Mutating a nanobody against a Lokiarchaeota ferredoxin domain

The target is a (2Fe-2S) ferredoxin domain-containing protein from Candidatus Lokiarchaeota.

Target sequence: MAKIDLKICCGMNCLAHGGQELLDLVEDNPKYESFIDLTCVECQNTCGERGYNSPVVVINNQVYSNMTAQHLMKLLDKLINDLVAK

Starting nanobody, numbered sequentially along the chain: QVQLVESGGGLVQPRGSLRLSCAASGFISSIRFISWYRQAPGKEREMVSTIVFREDITNYSDSVKGRFTISRDNAKNTVYLHMNSLKPEDTAVYYCNARQRGEYPWGQGTQVTVSS

Folding the sequences together gives this model.
């Protein structure tokens, strides 16, 4: 079964500005363990913006900046529901 | 549960070098990353460096870039902070902290003092 590919920026700025909360949200919630393939990535894709776009995530190759726990949860829940509905 | 023990702190002269160790024991298989923090008297604790284990990503604060290096020895379950070109401003208690599923265990801290 295909999983949702979630990459979270684990650069210093992203970890300090909400990235750890995003990691916790995903890794601490059992409903995501079966559906989410979580990896850390370097924050080099946001260089040149002085960390303005932190935290950055990539979900199934779609880049999101300034991600919040609420928005991430909403997106992941929708994607999981779409997978399960089929 | 994971236990972290820092070592290697001490008194050092300016422009000197020091290597801190953070030894992890217990149920260490799920540690995602280990960070070094420091806290000087009267200041807030600040993140200094992070190593992300699976992806082998290293990060540094601007105040230590080019002077400090984080590394690990998987055989010893130990993370090192190599500190070079030390300044009096680096004087602090240094802590290692692990991110492990649902938990953030801390070590007891090790004192680094850079004489003026």
């Amino acid at each position: 079964m295909a999983k949702i590919d979630l990459k979270i920026c684990c650069g210093m700025n992203c970890l300090a500005h909400g990235g750890q909360e995003l990691l916790d949200l995903v890794e601490d919630n059992p409903k995501y363990e079966s559906f989410i393939d979580l990896t850390c990535v370097e924050c080099q894709n946001t260089c040149g913006e002085r960390g303005y776009n932190s935290p950055v995530v990539v979900i199934n190759n779609q880049v999101y900046s300034n991600m919040t726990a609420q928005h991430l949860m909403k997106l992941l829940d929708k994607l999981i529901n779409d997978l399960v509905a089929k | 549960q994971v236990q972290l023990v820092e070592s290697g702190g001490g008194l050092v002269q300016p422009r000197g070098s020091l290597r801190l160790s953070c030894a992890a024991s217990g149920f260490i298989s799920s540690i995602r990353f280990i960070s070094w923090y420091r806290q000087a008297p009267g200041k807030e604790r600040e993140m200094v460096s992070t190593i992300v284990f699976r992806e082998d990503i290293t990060n540094y604060s601007d105040s230590v870039k080019g002077r400090f290096t984080i590394s690990r020895d998987n055989a010893k379950n130990t993370v090192y902070l190599h500190m070079n070109s030390l300044k009096p401003e680096d004087t602090a208690v240094y802590y290692c902290n692990a991110r492990q599923r649902g938990e953030y265990p801390w070590g007891q801290g090790t004192q680094v003092t850079v004489s003026s």

All structures and binding outcomes here were computed, not measured.

The first variant combined R32S, V52P and N59H. The binder's R32 had formed a salt bridge with target E27, V52 had rested on target C40, and N59 had hydrogen-bonded to the target's C10 backbone beside G11 and M12. With these mutations, the complex was predicted to be less stable. No reliable pose emerged, so the damage could not be assigned, though serine cannot form a salt bridge and proline may have distorted CDR2.

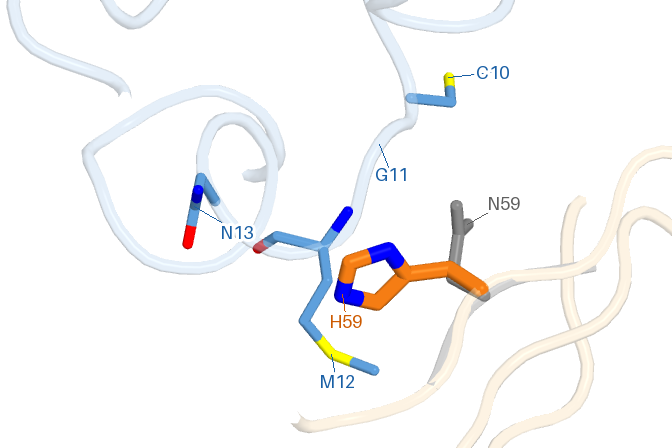
N59H overlaid on the earlier pose near target C10, G11 and M12, with the old side chain gray, the new one orange and target residues blue. The close-ups each come from a single predicted structure, whose polar contacts are dashed; the discussion ignores those that don't recur across predictions.

Back on the starting design, F33L, N59R and Y104V changed a ring lying against target L15 and Q20, the asparagine at the C10 loop, and a tyrosine hydrogen-bonded to target D24. The modelled hold on the target was looser, and its geometry uncertain. Valine cannot donate the tyrosine's hydrogen bond, and arginine may have been too long to sit against the loop.

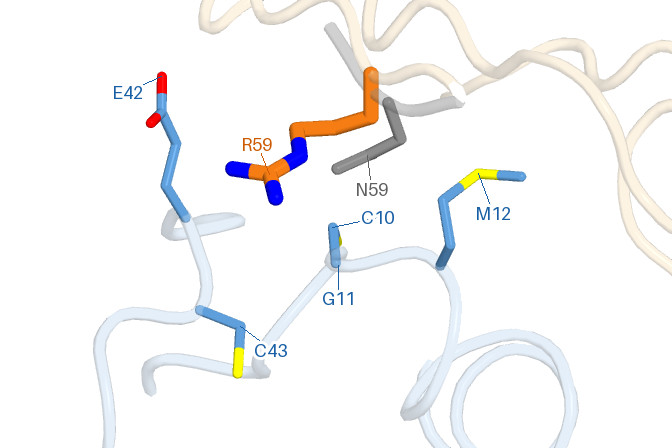
N59R beside target C10, G11, M12 and E42.

R32N and Y104W replaced the binder's partners for target E27 and D24. The pair made for a worse predicted binder, which could not be placed with confidence. Both acids lie on a helix, and removing a positive charge from one while putting a larger ring beside the other plausibly weakened that patch.

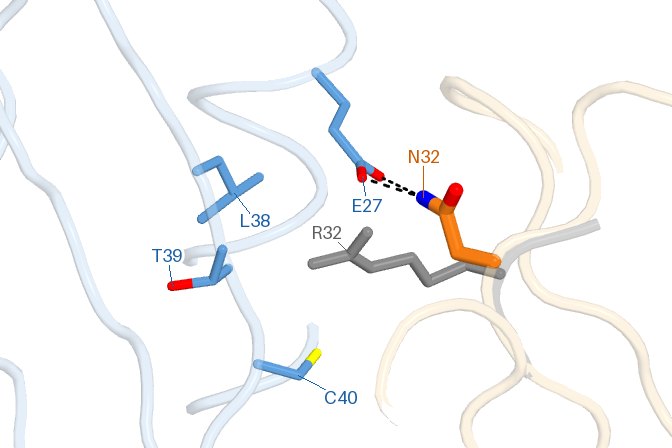
R32N with target E27, L38 and C40.

Next came R54L and R99Y. R54 in CDR2 had hydrogen-bonded to the backbone of target L38, while R99 in CDR3 had touched target L23 and formed salt bridges with D24 and E27. This variant gave a predicted loss of affinity and no dependable pose. Removing positive charge opposite an acidic surface was a likely cost.

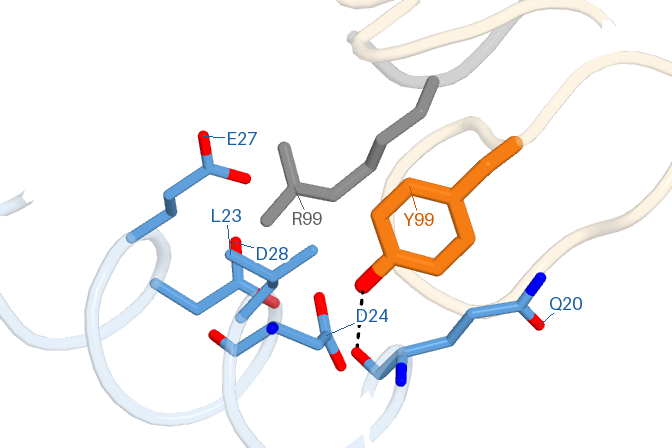
R99Y near target L23, D24 and E27.

F33L was then combined with G102R and Y104H. F33 had lain on target L15 and Q20, G102 had bonded to target D28 through its backbone, and Y104 had engaged D24. The model suggested higher affinity than before, and this became the working design.

R102 kept the backbone bond, packed against D28 and added a salt bridge to target E33. H104 rested on D24 and hydrogen-bonded to D28, while L33 only grazed Q20 and L23. Elsewhere, binder T50 gained contact with L15, R32 with L38 and R99 with Q20, although R99 lost its bridge to E27 and R54 its bond to L38. A better fit of CDR3 around D28 seemed the likeliest explanation, but no mutation was tested alone.

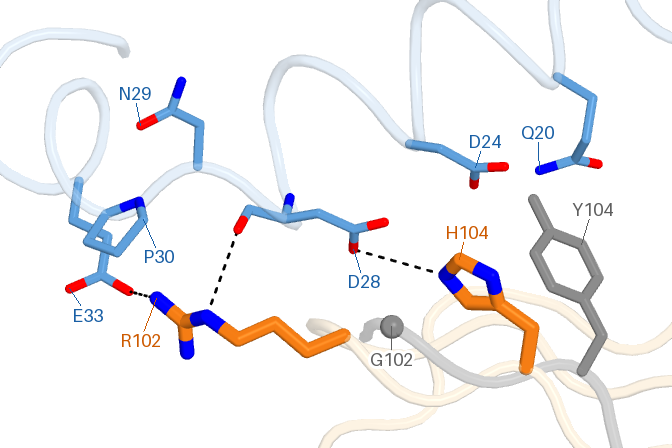
G102R and Y104H with target D24, D28 and E33.

R54V, R99Y and R102K followed. By then R54 only brushed the target around L38, R99 paired with D24, and R102 engaged D28 and E33. The resulting complex was expected to be less stable. V54 made no lasting contact, Y99 hydrogen-bonded to target Q20 in place of the D24 bridge, and K102 kept D28 but not E33. Binder H104 also moved from D24 and D28 to Q20. Neutral contacts with Q20 apparently did not make up for those lost with the acids.

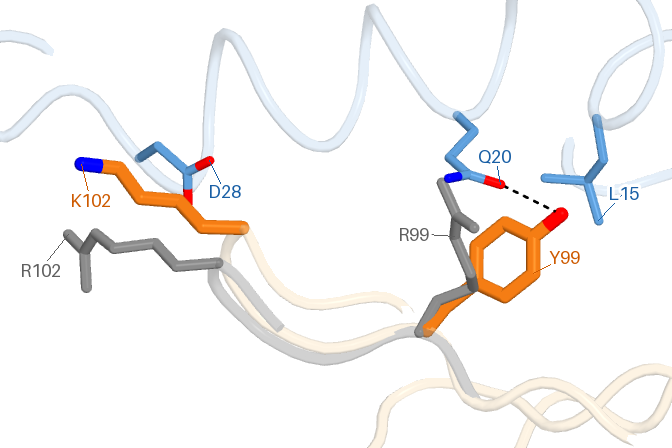
R102K and R99Y with target L15, Q20 and D28, the old binder overlaid on the new pose.

T50I, N59I and H104Y altered the binder's contacts with target L15, the C10 loop and the D24/D28 pair, respectively. The predicted hold was far looser than the working design's, with no trustworthy pose. Tyrosine at 104 had been tolerated in the starting design, which cast some suspicion on the isoleucines. In particular, I59 had no side-chain donor for the C10 backbone.

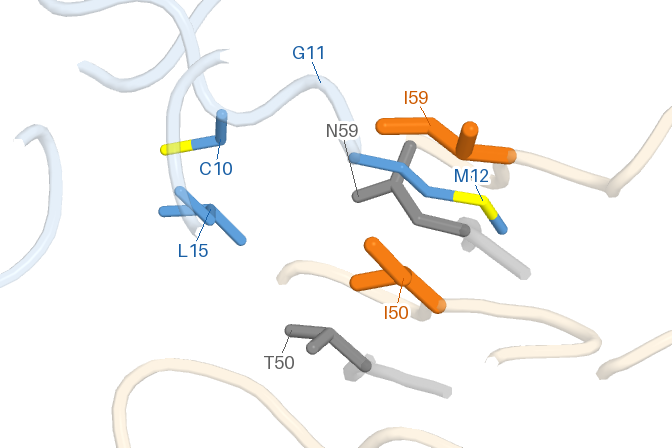
N59I and T50I beside target C10, M12 and L15.

R32V and T50S shortened two side chains. R32 had been lying along target L38 and C40 while pairing with E27, and T50 had touched L15. The model rated this a far worse binder and found no convincing placement. Valine has neither arginine's reach nor its charge, and serine lacks threonine's methyl, so both contacts may have suffered.

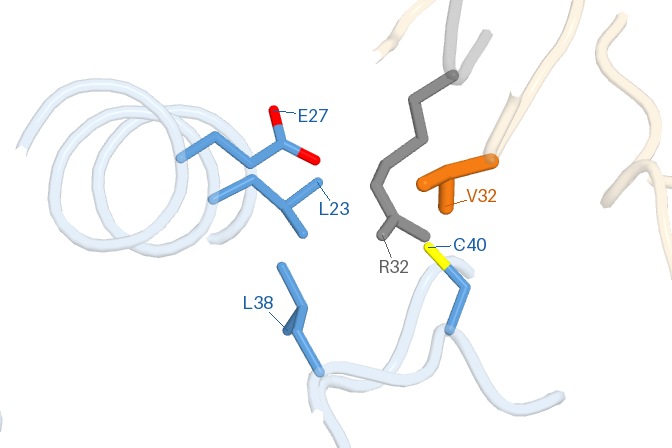
R32V with target E27, L38 and C40.

Another variant carried E55I, I57N and R102H. E55 had packed on target T39 and C40 and bonded to the C40 backbone, I57 had covered C40 through E42, and R102 had engaged D28 and E33. Predicted affinity fell sharply, and the pose was unresolved. Exchanging polar and nonpolar character at 55 and 57 may have spoiled the fit of CDR2 along this target strand.

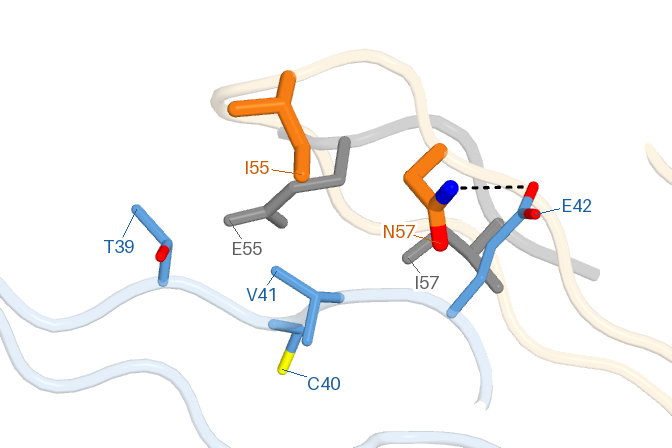
I57N and E55I along target T39 to E42.

R54K and R101T changed an arginine that skimmed target D37 to T39 and another that formed a salt bridge with target E33. The model put affinity higher than before, so both were carried into the working design. K54 just brushed L38, T101 lightly touched E27 and D28, and R102 lost its own bridge to E33. These contacts did not explain the gain, but they suggested that pairing with E33 was dispensable.

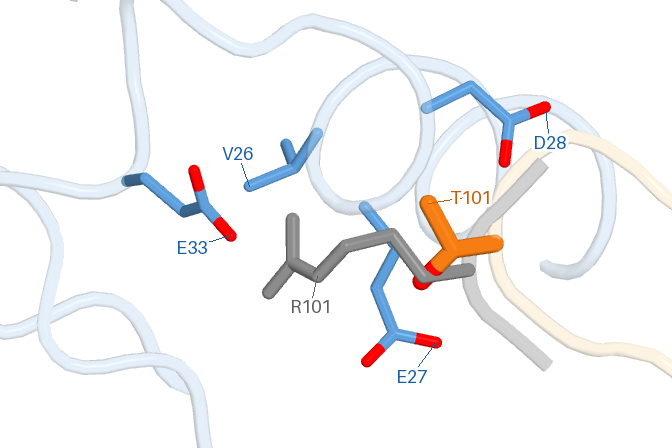
R101T near target E27, D28 and E33.

S35D, T50S and R102Y came next. S35 had only grazed target Q20, T50 had rested on L15, and R102 had held D28. With this set, the computed complex was less stable. D35 gained a hydrogen bond to Q20, as did binder R99, and H104 gained one to D24. However, S50 made only slight contact with M12 and L15, and Y102 stayed on D28 but lacked arginine's bond to its backbone. Thinner packing and a more negative binder facing an acidic helix may have outweighed the new bonds.

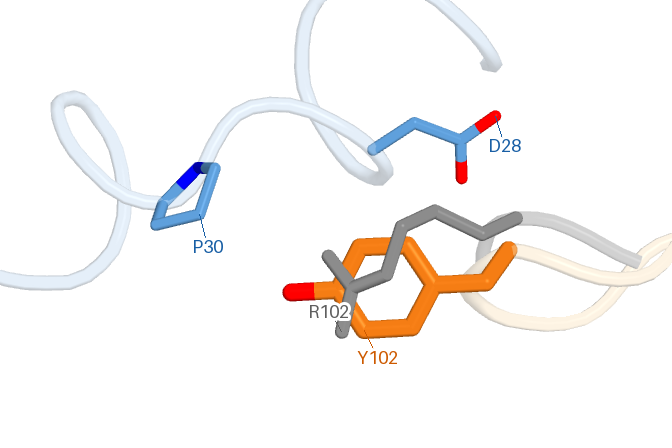
R102Y beside target D28 and P30.

L33N and S35R replaced CDR1 residues that were only lightly engaged, L33 near target L15, Q20 and L23, and S35 near Q20. The hold was predicted to be much looser, and no credible pose was found. A light contact need not mean spare room, and arginine may have been too bulky for the serine's site.

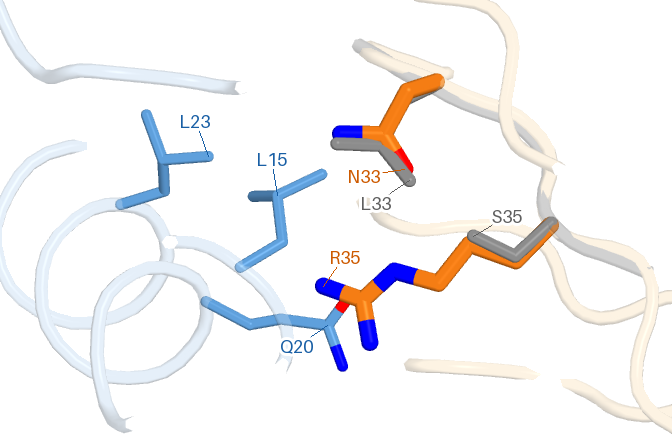
S35R and L33N overlaid on the earlier pose near target L15, Q20 and L23.

R99S and R102P removed the CDR3 arginines that engaged target D24 and D28. Together they made for a far worse binder in the model. S99 still touched Q20 but had no salt bridge, P102 made no persistent contact, and binder H104 lost both D24 and D28. Proline lacks a backbone NH and restricts loop shape, which could explain why the neighboring histidine let go too.

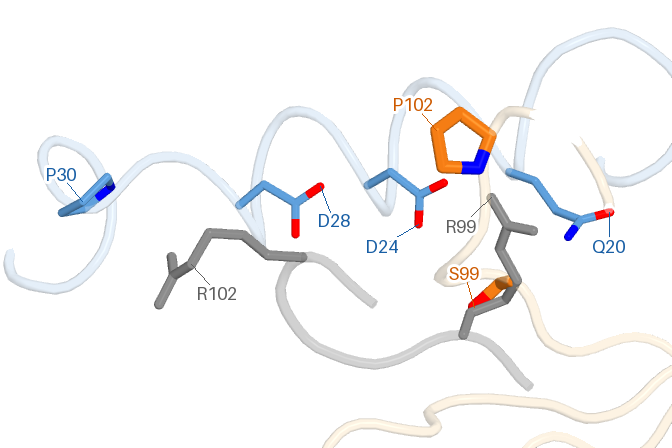
R99S and R102P with target Q20, D24 and D28.

S35H, E55D and R99A changed the serine near target Q20, the glutamate on T39 and C40, and the arginine paired with D24. The result was a large predicted loss of affinity, without a reliable pose. Histidine may have crowded its site, the shorter aspartate may have missed the C40 backbone, and alanine could not pair with D24.

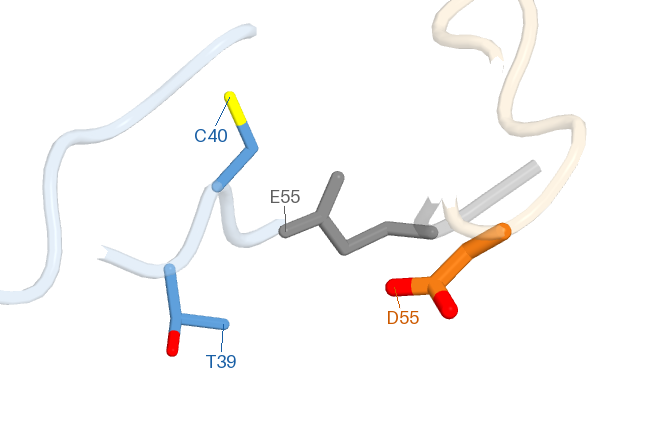
E55D beside target T39 and C40.

I28V, L33R and Q100A involved residues that had contributed little. Binder I28 had no consistent contact, L33 skimmed target L15, Q20 and L23, and Q100 brushed target D28. The model indicated higher affinity, and this became the working design.

R33 lay against L23, hydrogen-bonded to Q20 and formed salt bridges with D24 and E27. V28 stayed off the target and A100 still only brushed D28, while binder K54 gained a bond to the L38 backbone and R32 left L38. R33 was the likeliest contributor, though it was not isolated, because arginine offers a nonpolar stem for the leucine and a charged tip for the acids.

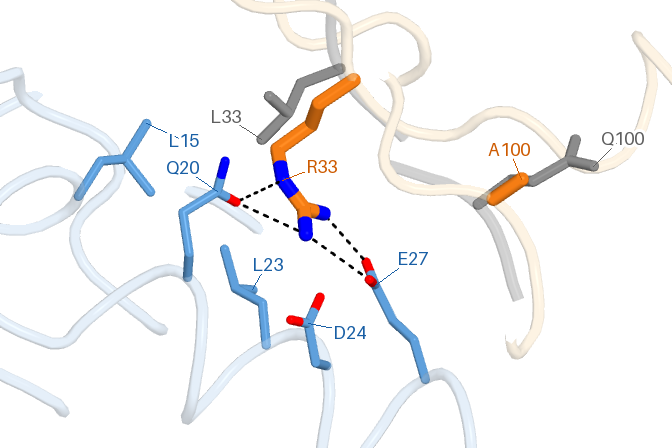
L33R and Q100A with target Q20, L23, D24 and E27.

T50Y, K54L and R99T replaced the binder's contacts with target L15, the L38 backbone and D24. The complex was predicted to be far less stable and had no well-defined pose. Tyrosine may have overfilled the space beside L15, and neither of the other replacements kept its positive charge.

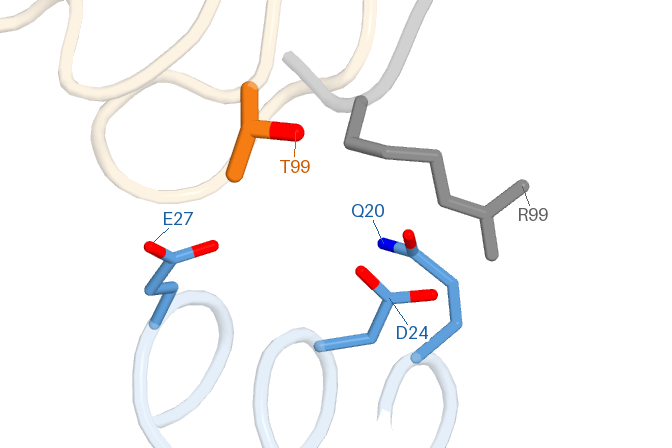
R99T near target Q20, D24 and E27.

The best design overall was therefore the one that introduced R33. It differed from the start by I28V, F33R, R54K, Q100A, R101T, G102R and Y104H, and was predicted to bind far better, with a confidently modelled interface.

Final sequence: QVQLVESGGGLVQPRGSLRLSCAASGFVSSIRRISWYRQAPGKEREMVSTIVFKEDITNYSDSVKGRFTISRDNAKNTVYLHMNSLKPEDTAVYYCNARATREHPWGQGTQVTVSS

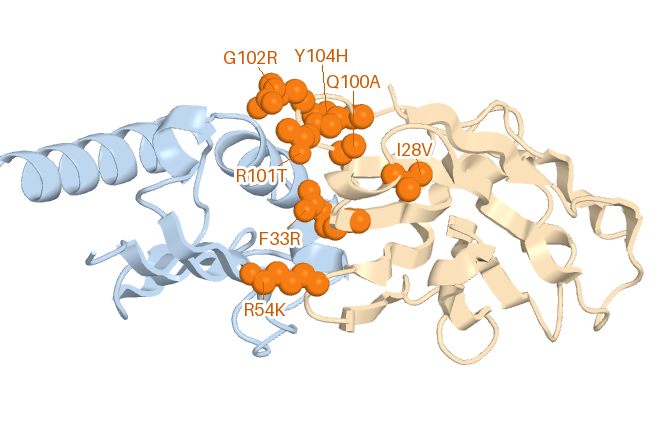
The whole final complex, with the target pale blue, the binder pale orange and side chains that differ from the start as orange spheres.

For this target, the predictions favored positive charge and hydrogen-bond donors facing the acidic helix. Binder R33 served target D24 and E27, R99 paired with D24, R32 lay against E27, and R102 and H104 held D28. More arginine was not always better, since the variant that replaced R54 and R101 improved the prediction.

On the neighboring strand and loops, the predictions favored keeping the original fit: binder M47 and T50 against target L15, V52 and I57 around C40, and E55 and N59 bonding to the backbones of C40 and C10. Lysine at 54 suited the L38 backbone.

The changes to avoid were loss of arginine at binder 32 or 99, proline at 52 or 102, aliphatic residues at 54, and the replacements tried for S35, T50, E55, I57 and N59. Each appeared only in variants predicted to be worse, but always alongside other mutations, so their individual costs remained uncertain.